The target is the late competence development protein ComFB from Saccharospirillaceae, possibly a single domain of it.

Target sequence: MTIDTQIANYYEKLVVDELTSRDEVAGKPEDELADIACVALNRLPARYYRFSVDMAFYLSVQEQHQMELAVRDAVTHALKFVQEHGRGGE

Starting minibinder: SNGYSEEEFYRYLEEVEELRRRAKFVSDEDEKYTIKIYFRIIRIGLEAFLKAKDEKEKRRLFRGLKRRLRELREFMEEVEASN

Every structure and outcome here is a prediction model's reading of the interface, and none was measured at the bench.

## Trial 1: position 33

Y33L, in the binder's second helix, raised predicted affinity sharply. The tyrosine had rested on the target's H65 and hydrogen-bonded to its R72. Leucine gave up that bond but lay against H65, E68 and L69, so a compact nonpolar side chain probably fits this stretch of target helix better. Elsewhere, binder R60 traded a salt bridge with target D54 for a hydrogen bond to Y58. This design became the incumbent.

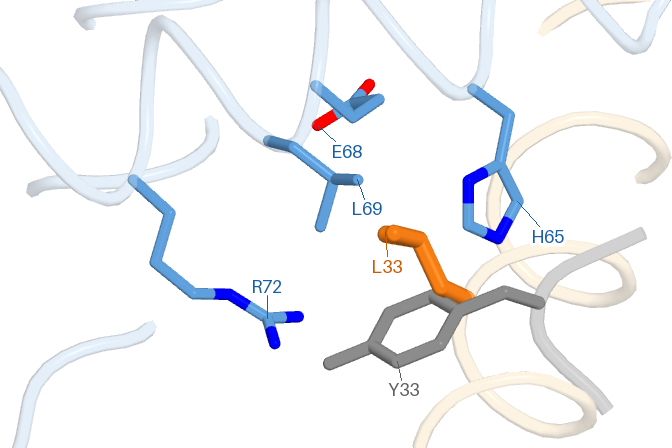
Y33L beside target H65, E68, L69 and R72, with the old side chain gray, the new one orange and target residues blue. In every panel, a dashed line is a polar contact in that particular model; only those that persist from model to model count as bonds in the text.

## Trial 2: positions 38 and 40

Y38L+R40Y came out far behind the incumbent in the prediction. Leucine preserved position 38's contact with target V61. R40, however, had formed salt bridges to target D17 and E68, whereas tyrosine only hydrogen-bonded to D17 and leaned on K13. Binder K36 also lost its bridge to E68. Losing positive partners for that glutamate is a plausible cause, though neither mutation was tried alone.

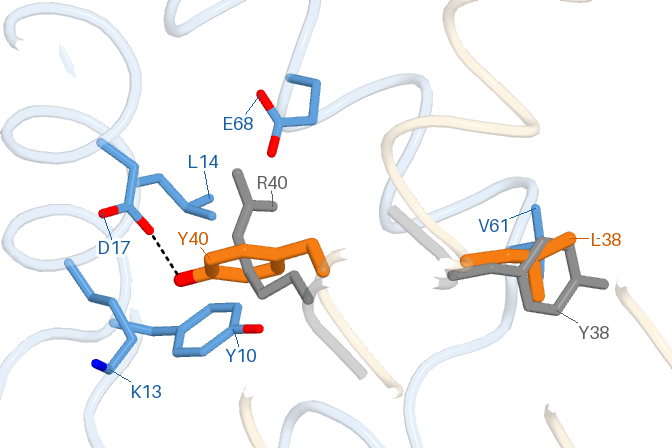
R40Y and Y38L, shown with target K13, L14, D17, V61 and E68.

## Trial 3: positions 30, 37 and 41

D30Q+I37N+I41L was a much poorer predicted binder, and the model could not place it on the target with confidence. D30 had only grazed target H65, but I37 had sat against Q64, H65 and E68, and I41 against A56, F57 and Q64. A polar asparagine amid that packing is a reasonable suspect, although the reshaped side chain at 41 may have contributed.

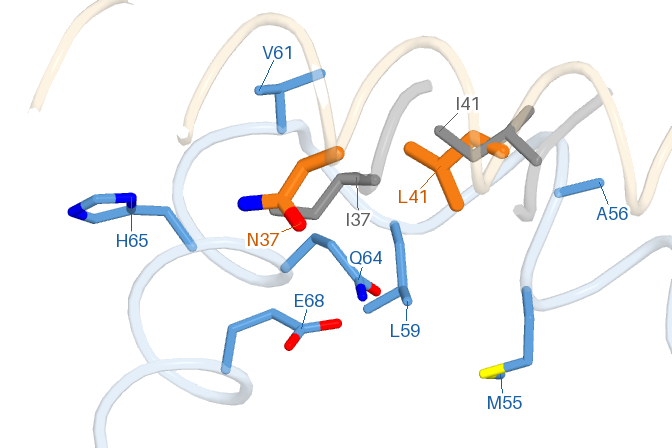
I41L and I37N, with target A56, V61, Q64, H65 and E68.

## Trial 4: positions 5, 44 and 64

With S5T+I44Q+G64H, predicted affinity rose. Position 5, in a loop, had no lasting target contact either way. Glutamine at 44 gave up isoleucine's packing on target S52 and V53, stayed against A56 and hydrogen-bonded to Y10. In the third helix, glycine had hardly reached target F57, while histidine lay against F57 and Y58 and hydrogen-bonded to the latter. Either new interaction could account for the gain, and all three mutations were carried forward.

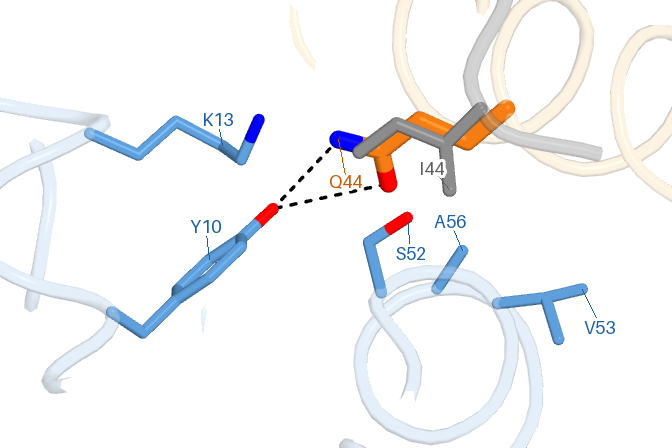
I44Q among target Y10, S52, V53 and A56.

## Trial 5: position 47

E47D left predicted affinity about where it was. Neither acid engaged the target consistently. A salt bridge between binder K36 and target E18 disappeared at no evident cost, and the incumbent stayed.

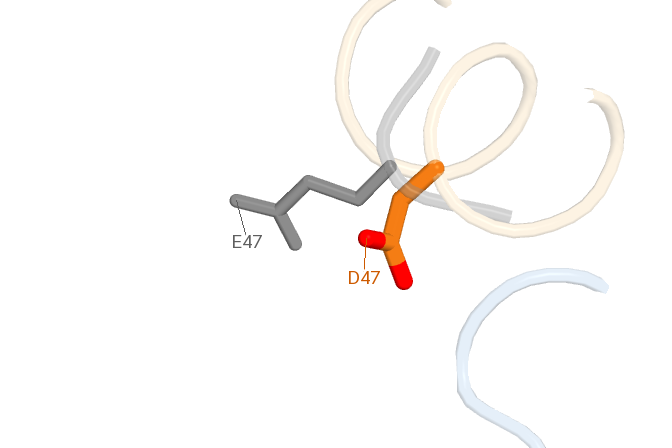
E47D, with no target residue near enough to draw.

## Trial 6: position 71

E71M was expected to hurt binding badly. This third-helix glutamate had merely brushed target V61, and methionine made no stable contact, so the local change explains little. Farther along the helix, binder H64 lost its hold on target Y58, and R67 its hydrogen bond to the F57 backbone. The glutamate may have helped position the helix's basic side chains, but that is conjecture.

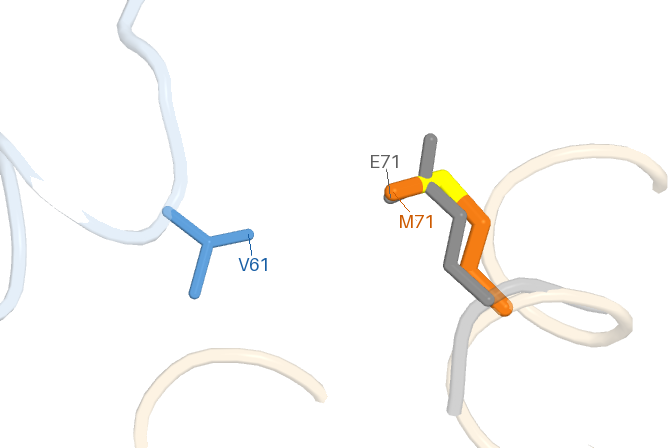
E71M near target V61.

## Trial 7: positions 61, 64 and 71

Predicted affinity fell steeply with L61A+H64Y+E71N, which yielded no reliable binding arrangement. Binder L61 and H64 had both pressed on target F57. Alanine would cover less of that ring, and tyrosine might be too long to reproduce histidine's bond to Y58. E71 was also replaced, which had been costly on its own, so the blame cannot be assigned.

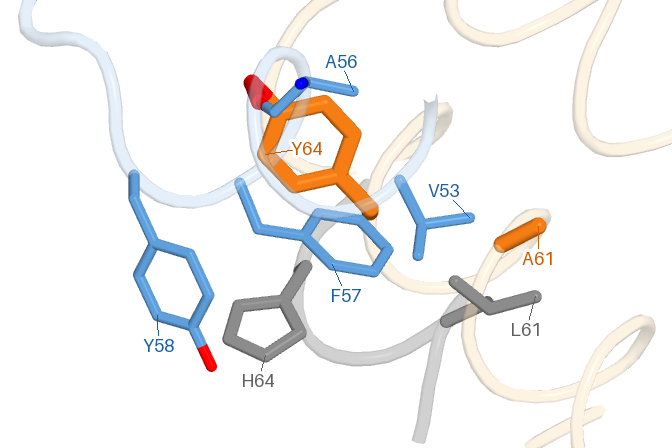
H64Y and L61A, with target V53, A56, F57 and Y58.

## Trial 8: position 66

K66R came out level with the incumbent in the prediction and was not adopted. The swap conserved the charge at a third-helix position where neither residue held on to the target. Binder K36 again let go of target E18 without apparent penalty.

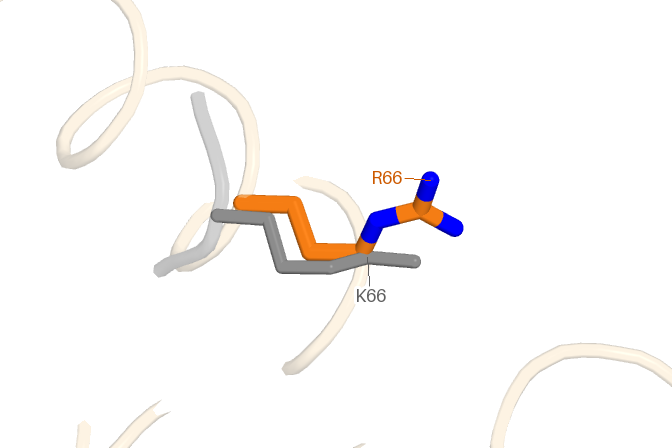
K66R, with no target residue within drawing distance.

## Trial 9: positions 36, 65 and 68

K36S+L65I+R68K made a poorer predicted binder. Serine lost K36's salt bridges to target E18 and E68, and isoleucine scarcely reached the F57 ring that L65 had packed against. Binder R68 had hydrogen-bonded to the target backbone at A56, F57 and L59; lysine kept only the packing on F57. Arginine's guanidinium can span several carbonyls in a way lysine's amine seldom does, though any of these losses could have mattered.

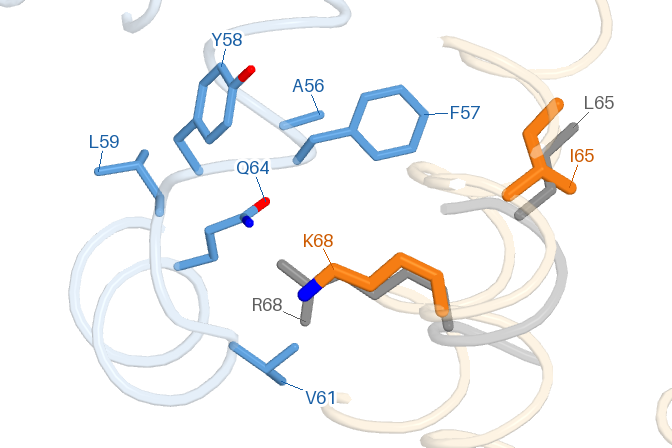
R68K and L65I, with target A56, F57, Y58 and L59.

## Trial 10: position 48

A48V alone lowered predicted affinity greatly. Alanine had fitted against target V53, yet the larger valine only skimmed S52 and V53. Along the same binder helix, I41 came off target F57 and I37 off E68. The helix probably approaches too closely here for a branched side chain, which would lever it out of place.

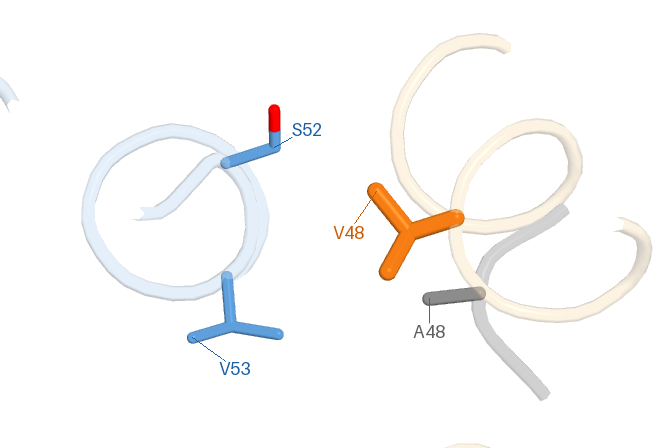
A48V opposite target S52 and V53.

## Trial 11: position 67

R67Y fell behind in the prediction. The arginine had hydrogen-bonded to the backbone of target F57, while tyrosine found no persistent contact, and the binder's neighboring R68 stopped packing on F57. That backbone seems to call for a long, flexible hydrogen-bond donor.

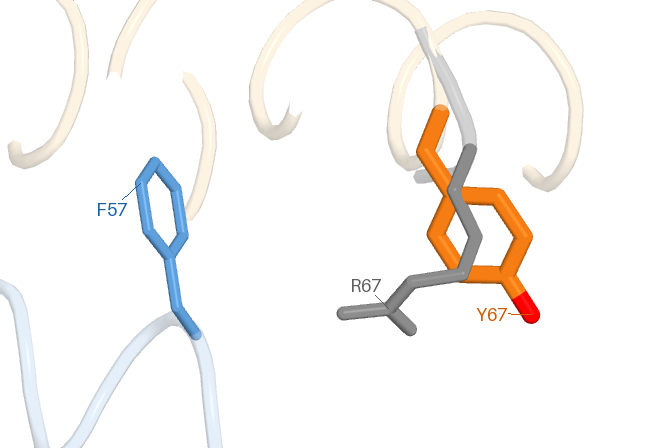
R67Y beside target F57.

## Trial 12: positions 34, 37 and 64

T34E+I37L+H64F was expected to hurt considerably, and no trustworthy complex emerged. T34 had been at the fringe of target V61 and H65. Leucine altered the shape that I37 had presented to Q64, H65 and E68, and phenylalanine could not make histidine's hydrogen bond to Y58. Without a dependable structure, these remain possible reasons only.

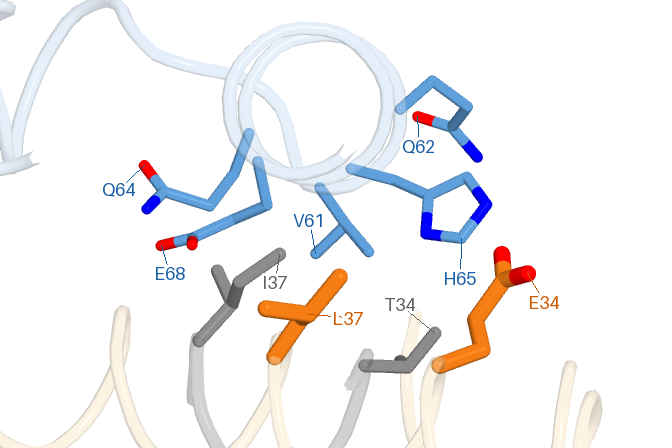
I37L and T34E, with target V61, Q64, H65 and E68.

## Trial 13: positions 40, 44 and 69

Predicted affinity dropped with R40N+Q44L+L69I. Asparagine, short and neutral, lost R40's salt bridge to target E68. Leucine at 44 packed on S52 and A56 but could not hydrogen-bond to Y10, and binder H64 slipped off target Y58. Position 69 stayed out of the interface, so the lost polar contacts are the likelier explanation.

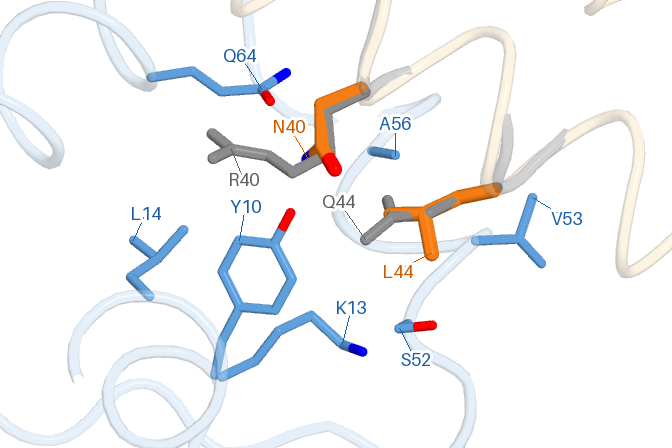
Q44L and R40N, with target Y10, S52, A56 and Q64.

## Trial 14: positions 44, 46 and 64

Q44I+L46I+H64G was a poorer predicted binder than the incumbent. It restored the starting residues at 44 and 64, while position 46 remained clear of the target. Isoleucine at 44 regained target S52 and V53 but lost the bond to Y10, and glycine left Y58 uncovered. Since T5 was still present, this suggests that the gain in trial 4 came from Q44, H64 or both.

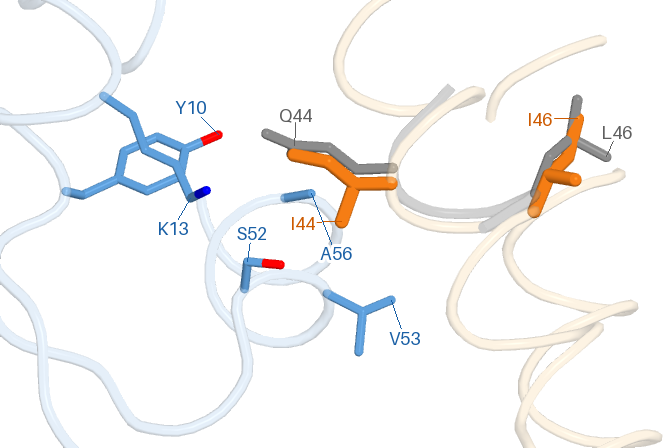
Q44I and L46I, with target Y10, S52, V53 and A56.

## Trial 15: position 33

L33P sent predicted affinity far down. In the incumbent, leucine touched target H65, E68, L69 and R72; proline reached only H65. Binder K36 lost its salt bridges and Q44 its bond to target Y10. Proline is short and lacks a backbone amide hydrogen, so it probably both uncovered the patch and disturbed the second helix.

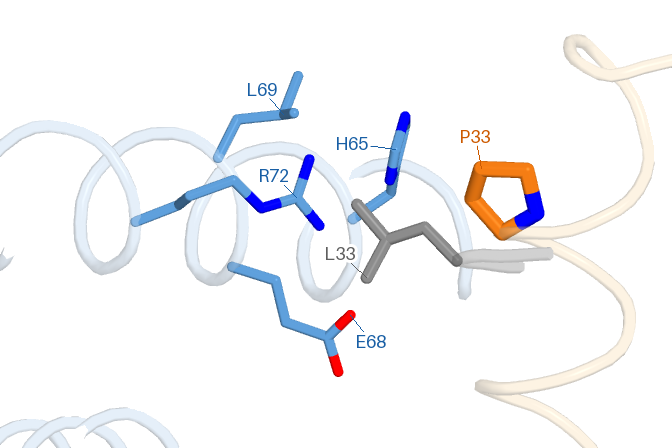
L33P facing target H65, E68, L69 and R72.

## Trial 16: positions 37, 41 and 68

I37M+I41L+R68Y finished well behind in the prediction, with no convincing placement on the target. Both second-helix replacements stayed hydrophobic but lacked isoleucine's shape, and tyrosine could hardly replace R68's bonds to the backbone of target A56, F57 and L59. Any of them could have undermined the fit.

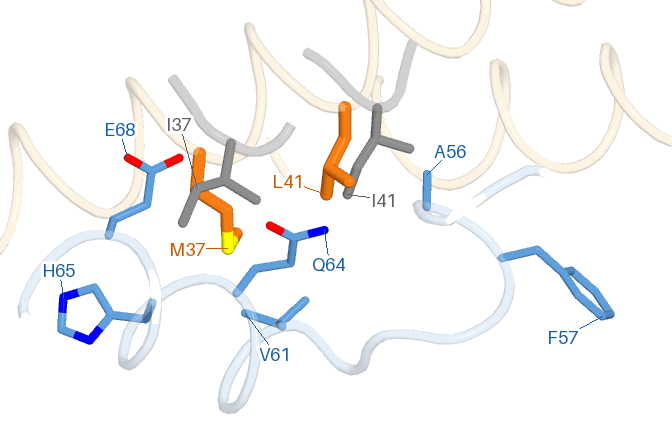
I37M and I41L, with target A56, F57, Q64, H65 and E68.

## Trial 17: positions 34 and 72

T34D+L72F was expected to help binding. Where threonine had been marginal, aspartate packed on target V61 and hydrogen-bonded to H65, a natural partner for a carboxylate. Binder D30 also settled against H65, and I37 against V61. Position 72 made no sustained contact as either residue, which points to D34, although an effect of F72 on the binder's fold cannot be excluded. Both mutations entered the incumbent.

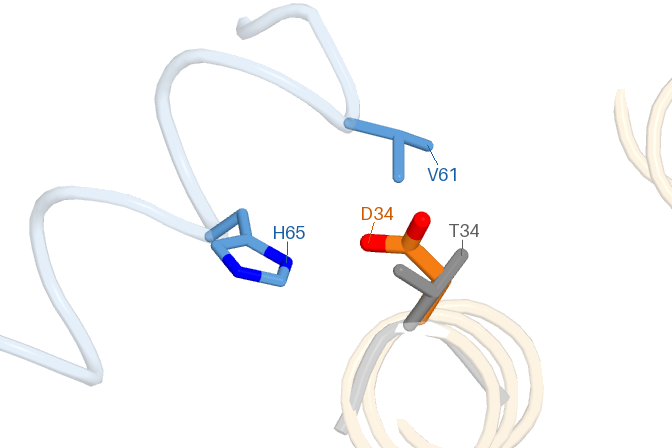
T34D beside target V61 and H65.

## Trial 18: positions 37, 43 and 44

I37A+R43K+Q44N lowered predicted affinity. Alanine still touched target Q64 and H65 but lost V61 and E68. Asparagine kept the hydrogen bond to Y10 without glutamine's packing on A56. K43 gained a salt bridge to target D17, which apparently did not offset the thinner packing, and the incumbent stood.

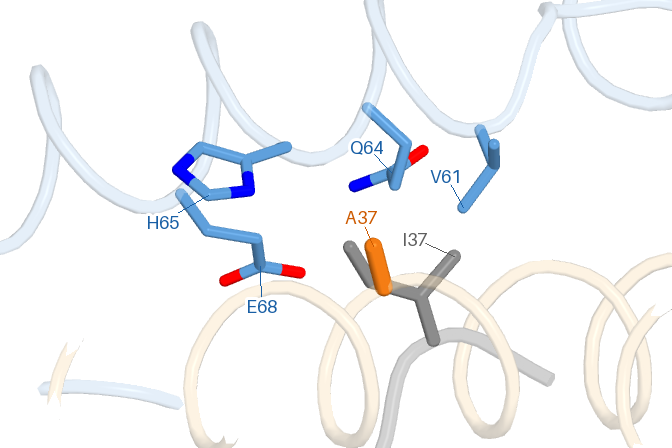
I37A with target V61, Q64, H65 and E68.

## The resulting design

The best design was that of trial 17, carrying S5T+Y33L+T34D+I44Q+G64H+L72F. It was a far better predicted binder than the start, with a confidently modelled interface.

Final sequence: SNGYTEEEFYRYLEEVEELRRRAKFVSDEDEKLDIKIYFRIIRQGLEAFLKAKDEKEKRRLFRHLKRRLREFREFMEEVEASN

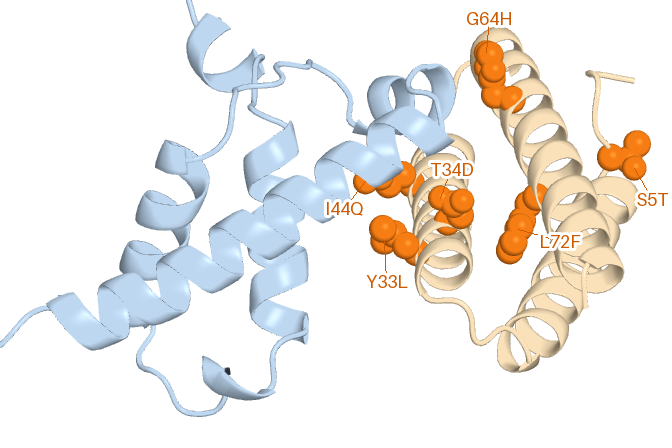
The final complex, with the target pale blue, the binder pale orange and side chains that differ from the start as orange spheres.

## What the target wants

Along the binder's second helix, the predictions favor close, shape-specific packing: leucine at 33 against target H65, E68, L69 and R72, isoleucines at 37 and 41 over the surface from A56 to E68, and a small alanine at 48 against V53. Around these, they favor aspartate at 34 for target H65, basic residues at 36 and 40 for E68, and glutamine at 44 for Y10.

On the third helix, they favor surrounding target F57 with L61, H64 and L65, with histidine also covering Y58 and arginines at 67 and 68 bonding to the target backbone. E71 is worth keeping, although its contacts do not show why. The evidence is firmest at 33, 48, 67 and 71, which were mutated singly; the other preferences rest on combinations.

The predictions argue against proline at 33, branching at 48, replacing the interface arginines, and assuming that other hydrophobic residues can stand in for the isoleucines. Conservative swaps at 47 and 66, away from the target, made no appreciable difference.